The target is a DUF3800 domain-containing protein from Micrococcales, and the sequence used here may be only one domain of it. The binder is a 69-residue minibinder. Everything said here about structure and binding comes from computational prediction, and none of it has been measured at the bench.

Target sequence: MTWHAYVDESKAADYLLAATRVDPGREAGARRVLRALVPPRQSRLHMRHEPDRRRREILTAVGSLEVVTTLYRARARPGTTQISRRRACLARLVTDLAGACDRLVLESDETQDARDRRDLVALTREAGCRDTLRYEHLRASQELLLAVPDVVAWSYARGGEWRRRVTSHVEVVEVADA

Starting design: MIKLKVKVKDKKLAEEMMKEFKKYQKKLKKEKDLSEMKKAFKISRLLRRKFPDAKWAIVDEDGRIIFKK

Predicted complex (target, then binder):
């Protein structure tokens, strides 16, 4: 089994990079479930903008999916930036995916996509998966599966009930500075 | 179906890790509606918690890596 991975971030107090693993054979079904959650006239889910009753509905549906999410957490430290924390999380992600994943989709952000591409060239070479792991940036409106890491990252960062609702399919990996 | 490969030098630690893997795998067989992927994921979380410094891989029947540390 070779994964596809879908990635988004949360920039609350701690930097979180959420990577959702999906079996390619399960993607179409997952997209159908997610599409049913998107309101008419909208092209994406955005967990931050939903009322709580909808958030619970979304989390129940996401919990029913055949997906698991790793949250890479980099704590804010003196001398580090969100840029350095993102690179550290990407480095650990690429190491973990090497040999197990052949497609990585990151949510597009014009302010960081070019840097991501430079970093991923180096990171995939270092991990030995340059020829096997393909990566691309897509907008959430172009790829419904990006809703899963968004929903998980938001829910975990918010804590309380929201974190509890995702713990069954989430693991947290601490990413330390060297 | 899924297997654990342990990559530590300490024989007692490796035996303890394998014992925990087999014990938890048996427990998870009792849970209906868990896919092999979800079982592997739960085992991955257990190993990360109980053996935070150990290296390991969970592999499928074909030897392909599902999760690793």
């Amino acid at each position: 089994m070779t994964w596809h991975a879908y990635v988004d971030e949360s920039k609350a107090a701690d930097y979180l990079l959420a990577a959702t693993r999906v079996d390619p054979g399960r993607e179409a079904g997952a997209r159908r479930v997610l599409r049913a959650l998107v309101p008419p006239r909208q092209s994406r889910l955005h967990m931050r903008h939903e009322p709580d009753r909808r958030r619970r509905e979304i989390l129940t549906a996401v919990g029913s999916l055949e997906v698991v999410t790793t949250l890479y957490r980099a704590r804010a430290r003196p001398g580090t930036t969100q840029i350095s924390r993102r690179r550290a999380c990407l480095a650990r992600l690429v190491t973990d995916l090497a040999g197990a994943c052949d497609r990585l989709v990151l949510e597009s952000d014009e302010t960081q996509d070019a840097r991501d591409r430079r970093d991923l060239v180096a990171l995939t070479r270092e991990a030995g998966c340059r020829d096997t792991l393909r990566y691309e940036h897509l907008r959430a409106s172009q790829e419904l599966l990006l809703a899963v890491p968004d929903v998980v990252a938001w829910s975990y960062a918010r804590g309380g009930e929201w974190r509890r609702r995702v713990t069954s399919h989430v693991e947290v990996v601490e990413v330390a500075d060297a | 179906m899924i297997k654990l490969k342990v990559k530590v030098k300490d024989k007692k630690l490796a035996e303890e890790m394998m014992k925990e893997f087999k014990k938890y795998q048996k427990k998870l067989k009792k849970e209906k509606d868990l896919s092999e992927m979800k079982k592997a994921f739960k085992i991955s979380r257990l190993l990360r918690r109980k053996f935070p410094d150990a290296k390991w891989a969970i592999v499928d029947e074909d030897g392909r890596i599902i999760f690793k540390k």

The starting design meets the target with two elements, its second helix and its third strand. On the helix, F41 is the most buried-looking contact: it lies against the target's V68, H169, V170 and E171. One turn earlier, M37 covers W3, E66, V67 and V68, while K38 hydrogen-bonds to the backbone of L65. Further along, R45 bonds to the backbone of T167 and V170 and rests on E171, and R48 forms a salt bridge with E171 while sitting near the like-charged R92. Just before the helix, S35 hydrogen-bonds to E66. On the strand, I66 pairs backbone to backbone with W3 and also covers its side chain, F67 lies over W3, R21 and V68, and K68 reaches the backbone of T95 beside D96. In the loop before the strand, D60 bonds to the backbone of M1. The site is therefore mixed: a greasy center of W3, V68 and V170, with acidic residues E66, D96 and E171 around it.

## Mutant 1: position 48

The substitution is R to S at position 48, near the end of the interface helix. In the starting design, R48 pairs with the target's E171, though it also sits near the positive R92.

This mutant ranks worse than the starting design, which stays the current lead. S48 makes no lasting contact with the target. Nearby, R45 loses its bonds to the backbone of T167 and V170, and K38 no longer touches V68. Serine is short and uncharged, so it cannot replace the salt bridge; that loss, together with those of its neighbors, probably accounts for the result.

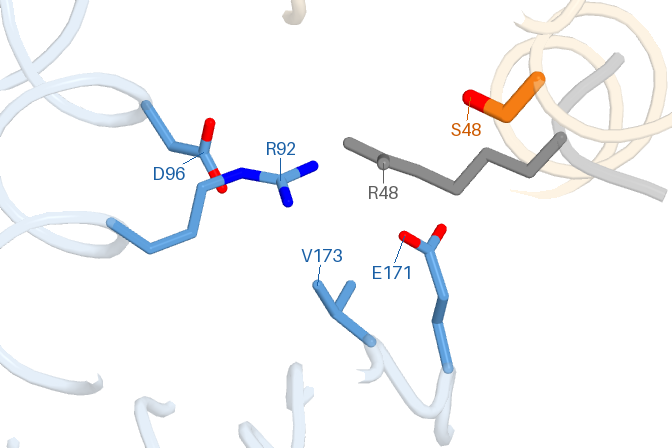
R to S at position 48, with the old side chain in gray, the new one in orange and the target's R92, D96, E171 and V173 in blue. These views use one predicted model apiece and draw its polar contacts as dashes; a bond that most other predictions lack is treated as absent in the text.

## Mutant 2: positions 38, 45 and 64

Three substitutions come together: K to I at position 38, R to Y at position 45 and R to Y at position 64. K38 bonds to the backbone of L65 and lies against E66 and V68. R45 holds the backbone of T167 and V170 and rests on E171. R64, in the loop before the third strand, only grazes M1 and T2.

The combination is predicted to impair binding severely, and the starting design remains the lead. The model no longer gives a trustworthy placement of the binder, so there are no new contacts to read. All three substitutions remove positive charge from a binder that faces E66 and E171, which may contribute, but the share of each is unknown.

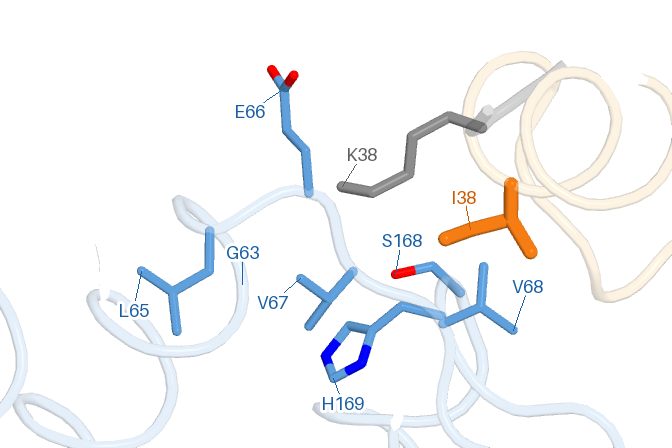
K to I at position 38, with the target's G63, L65, E66, V67, V68, S168 and H169.

## Mutant 3: position 66

Here the substitution is I to L at position 66, on the third strand. I66 bonds to W3 through its backbone and covers the W3 side chain.

The mutant comes out ahead in the prediction and becomes the current lead, so L66 is carried forward. The backbone bond and the contact with W3 both survive, and L66 also reaches M1. Leucine is as greasy as isoleucine but branches differently, which probably lets it cover a little more of this hydrophobic patch.

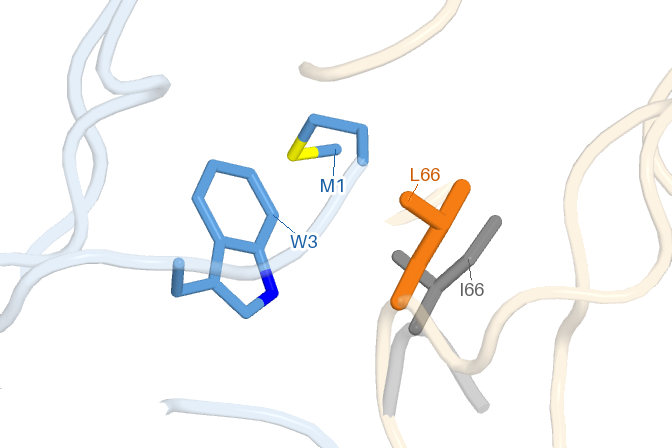
I to L at position 66, with the target's M1 and W3.

## Mutant 4: position 41

The substitution is F to I at position 41, in the middle of the interface helix. F41 lies against V68, H169, V170 and E171.

Against the lead with L66, this mutant ranks far worse and is dropped. I41 keeps V68 and H169 but loses V170 and E171. Elsewhere, S35 loses its bond to E66, K38 its bond to L65, and R45 its contact with E171. There are gains too: S44 bonds to E171, R64 forms a salt bridge with D23, and the backbone of I65 bonds to W3. They do not make up the difference. Isoleucine is smaller than phenylalanine and has no aromatic ring, so it likely leaves the center of the interface underfilled.

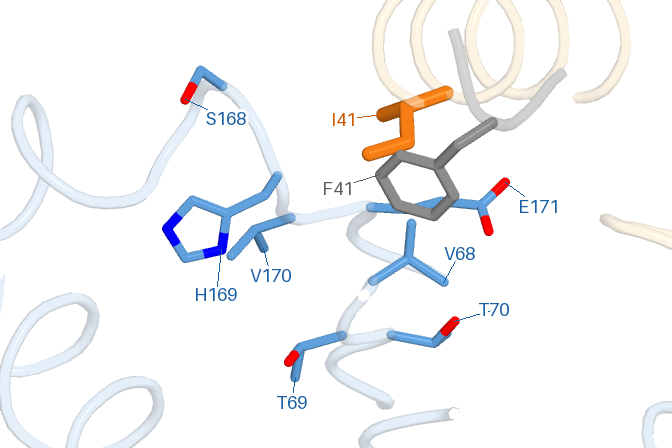
F to I at position 41, with the target's V68, T69, T70, S168, H169, V170 and E171.

## Mutant 5: position 42

The substitution is K to M at position 42, next to F41 on the helix. K42 makes only light contact with the target's S168.

The change is predicted to be harmless: the mutant ranks level with the current lead, which stays as it is. M42 has no lasting contact with the target. With so little touching before or after, there is little for the substitution to gain or lose.

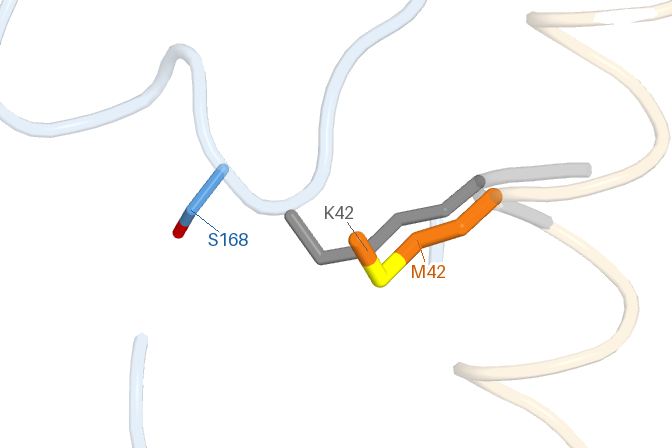
K to M at position 42, with the target's S168.

## Mutant 6: positions 41, 67 and 68

This mutant combines F to R at position 41, F to N at position 67 and K to Y at position 68. F41 makes the central contacts with V68, H169, V170 and E171. F67, on the third strand, covers W3, R21 and V68, and K68 bonds to the backbone of T95.

Binding is predicted to weaken greatly, and the lead does not change. The binder has no dependable position in the model. Two aromatic side chains give way to polar ones against a largely hydrophobic surface, a likely source of trouble. Position 41 has already proved sensitive on its own, but what positions 67 and 68 add cannot be separated.

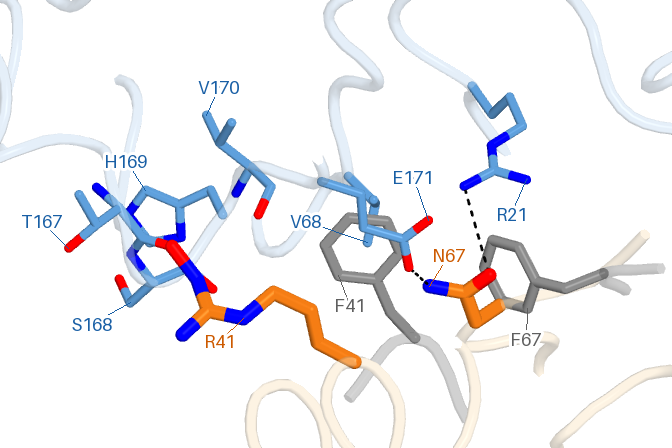
F to R at position 41 and F to N at position 67, with the target's R21, V68, T167, S168, H169, V170 and E171.

## Mutant 7: position 45

The substitution is R to K at position 45, one turn after F41. R45 bonds to the backbone of T167 and V170 and rests on E171.

The mutant ranks about the same as the current lead and is not carried forward. K45 keeps the bond to V170 and the contact with E171 but gives up T167. Lysine preserves the positive charge beside E171, and the bond to T167 seems to be worth little by itself.

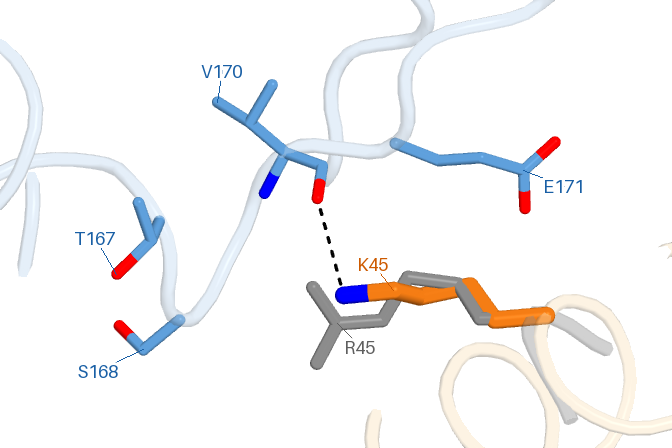
R to K at position 45, with the target's T167, S168, V170 and E171.

## Mutant 8: position 69

The substitution is K to N at position 69, the last residue of the binder. K69 lightly touches the target's R92.

This one is predicted to strengthen binding, and N69 joins L66 in the new lead. The contact itself hardly changes: N69 touches R92 just as lightly. Charge offers a plausible reason, since lysine and arginine repel each other and asparagine is neutral, but the contacts alone do not explain the gain.

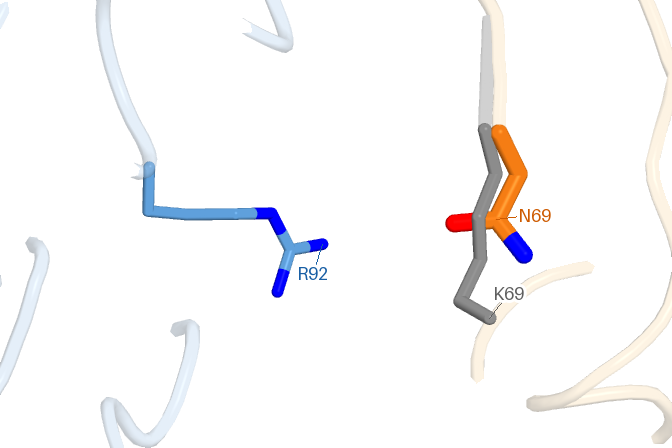
K to N at position 69, with the target's R92.

## Mutant 9: position 45

Position 45 changes again, this time R to M. In the current lead, R45 still bonds to the backbone of T167 and V170 and lies on E171.

The outcome is neutral, with the mutant neither ahead of nor behind the lead, and R45 stays. M45 loses both backbone bonds and keeps only its contact with E171. Methionine is long and flexible enough to go on covering that residue, which may be most of what this position has to do.

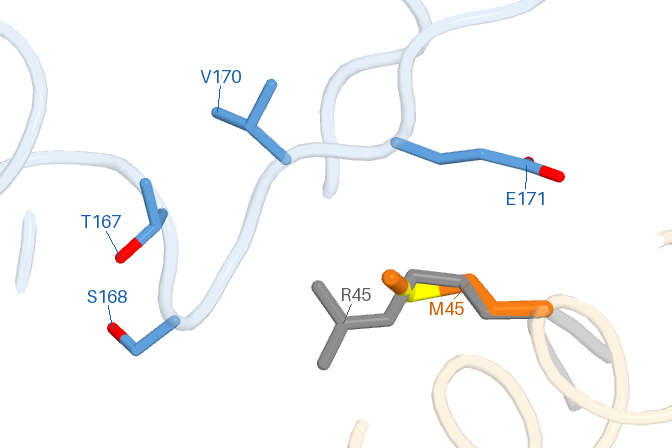
R to M at position 45, with the target's T167, S168, V170 and E171.

## Mutant 10: position 48

The substitution is R to Y at position 48. In the current lead, R48 forms salt bridges with D96 and E171 and lies near two like charges, R21 and R92.

The mutant is predicted to bind about as well as the lead, which is kept. Y48 finds no lasting contact, R45 loses its bonds to T167 and V170, and I65 leaves A100. In exchange, L34 reaches S168, K38 reaches H169 and F41 reaches T69. Those gains probably offset the losses, whereas the serine mutant at this position loses contacts without gaining any.

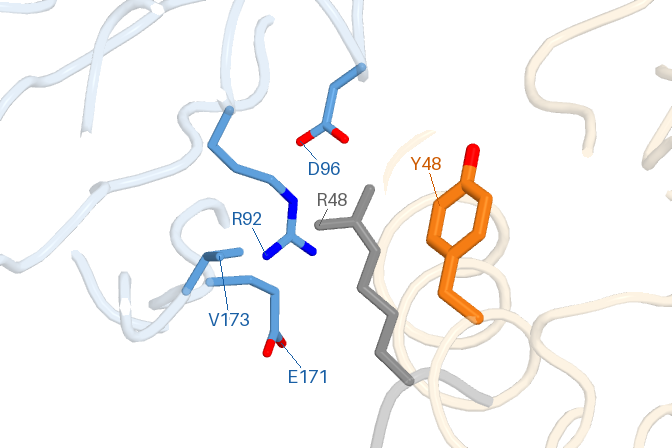
R to Y at position 48, with the target's R92, D96, E171 and V173.

## Mutant 11: positions 37, 41 and 42

Three helix substitutions are made at once: M to F at position 37, F to D at position 41 and K to M at position 42. M37 covers W3, E66, V67 and V68, F41 makes the central contacts, and K42 grazes S168.

The mutant ranks far behind the current lead and is set aside. Its predicted placement is too uncertain to interpret. F to D puts a negative charge among hydrophobic residues and close to E171, which is probably a serious cost. K to M is neutral by itself, but this mutant does not show how the blame divides between positions 37 and 41.

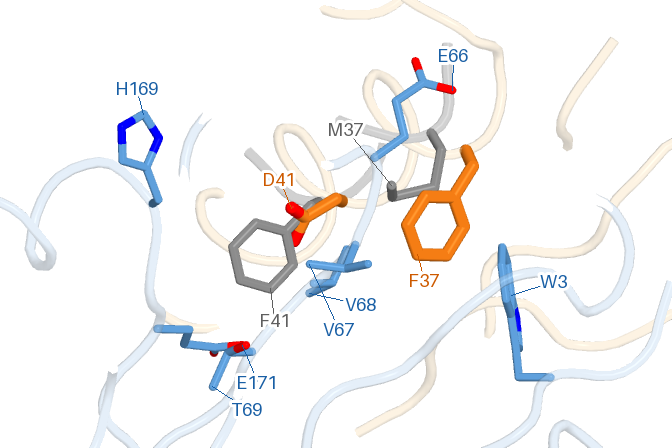
M to F at position 37 and F to D at position 41, with the target's W3, E66, V67, V68, T69, H169 and E171.

## Mutant 12: positions 35, 44 and 65

This mutant carries S to A at position 35, S to N at position 44 and I to L at position 65. S35 hydrogen-bonds to E66, S44 has no lasting contact, and I65, in the loop before the third strand, touches A100.

Together the three are predicted to improve binding, and all of them enter the new lead. A35 gives up the hydrogen bond but still lies against E66, N44 lightly touches E171, and L65 covers G99 as well as A100. F41 also gains T69, while F67 loses V68. The wider hydrophobic contact from L65 is a reasonable candidate for the gain, but nothing here isolates it from the other two.

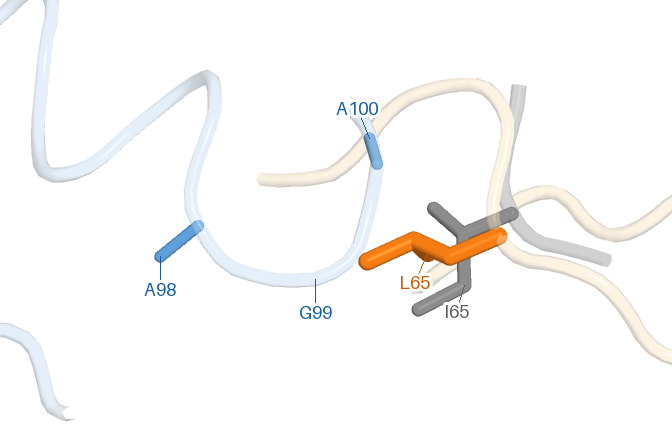
I to L at position 65, with the target's A98, G99 and A100.

## Mutant 13: positions 38, 45 and 64

The substitutions are K to E at position 38, R to P at position 45 and R to K at position 64. In the current lead, K38 bonds to the backbone of G63 and L65, R45 bonds to T167 and V170 and lies on E171, and R64 rests on M1.

The set is predicted to be very harmful, and the lead stands. No reliable binding position emerges. Proline tends to break helices, and position 45 lies within one; K to E also brings a negative charge near E66. Either could be responsible. Since lysine and methionine are both tolerated at 45, the trouble there, if any, would more likely be the proline than the loss of arginine.

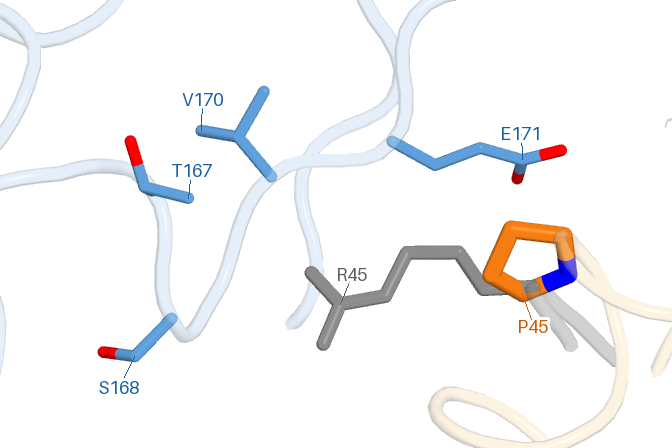
R to P at position 45, with the target's T167, S168, V170 and E171.

## Mutant 14: positions 37, 41 and 42

The same three helix positions change again, now M to P at position 37, F to Y at position 41 and K to H at position 42. M37 covers W3, E66, V67 and V68; F41 touches V68, T69, H169, V170 and E171; K42 barely meets S168.

This mutant falls far behind in the prediction, and the lead is unchanged. Once more, the model cannot place the binder with any confidence. A proline within the interface helix is the likeliest problem. The effect of tyrosine at position 41 stays unresolved, because it is never seen without the proline.

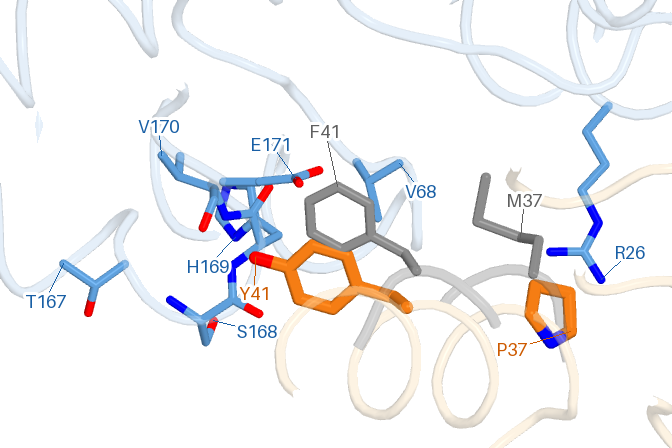
F to Y at position 41 and M to P at position 37, with the target's R26, V68, T167, S168, H169, V170 and E171.

## Mutant 15: position 37

The substitution is M to F at position 37, now by itself. M37 covers W3, E66, V67 and V68.

The mutant ranks worse than the current lead, which is kept. F37 holds on to W3 and V68 and adds R21, but it loses E66 and V67, and K38 loses its bond to G63. The rigid aromatic ring probably suits this spot less well than flexible methionine.

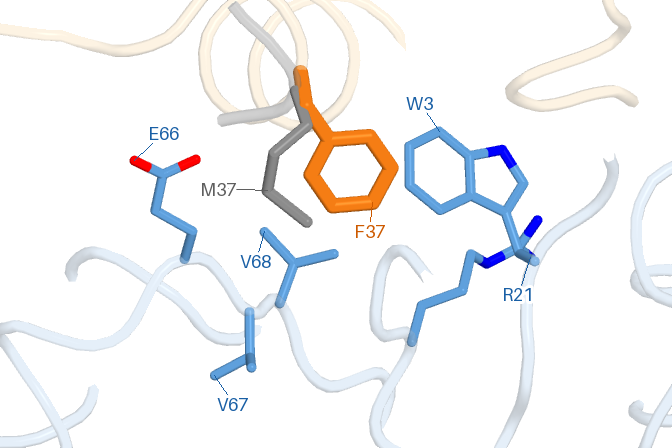
M to F at position 37, with the target's W3, R21, E66, V67 and V68.

## The final design

The best design is the lead set by mutant 12. It differs from the start by S to A at 35, S to N at 44, I to L at 65, I to L at 66 and K to N at 69. It ranks far better than the starting design, and its interface is predicted with confidence.

Final design: MIKLKVKVKDKKLAEEMMKEFKKYQKKLKKEKDLAEMKKAFKINRLLRRKFPDAKWAIVDEDGRLLFKN

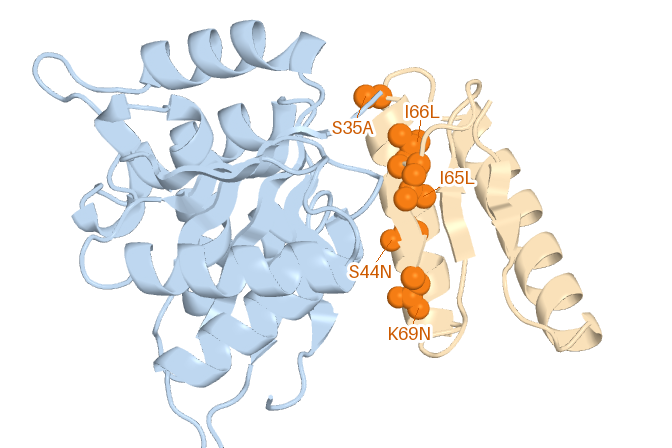
The whole final complex, with the target in pale blue, the binder in pale orange and the side chains that differ from the start as orange spheres.

## What this target wants from a binder

The predictions favor a binder that fills the hydrophobic center with the right shapes and keeps charge for the edges. Position 41 matters most clearly. It favors phenylalanine against V68, H169 and V170; isoleucine alone is heavily penalized, and arginine, aspartate and tyrosine appear only in combinations that fail badly. Position 37 favors a flexible, greasy methionine over W3, V67 and V68, with phenylalanine a poorer substitute.

On the strand, position 66 favors leucine against W3, alongside the backbone bond. Leucine at 65, over G99 and A100, belongs to a favorable set, though its own share is unproven, as are those of alanine at 35 and asparagine at 44. F67 and K68 make sensible contacts with W3 and with the backbone of T95, but they are tested only together with a change at 41, so their importance remains an inference.

The charged rim is more forgiving. Position 45 accepts arginine, lysine or methionine, all of which keep contact with E171. Position 48 accepts arginine or tyrosine but not serine. K38, which bonds to the backbone of G63 and L65 near E66, is best left alone, although it is never tested by itself. Position 42 matters little, at least for lysine and methionine. At position 69, near R92, neutral asparagine is favored over lysine.

The things to avoid are a smaller side chain at 41, a polar or charged one there, and, more tentatively, proline within the interface helix or added negative charge facing E66 and E171.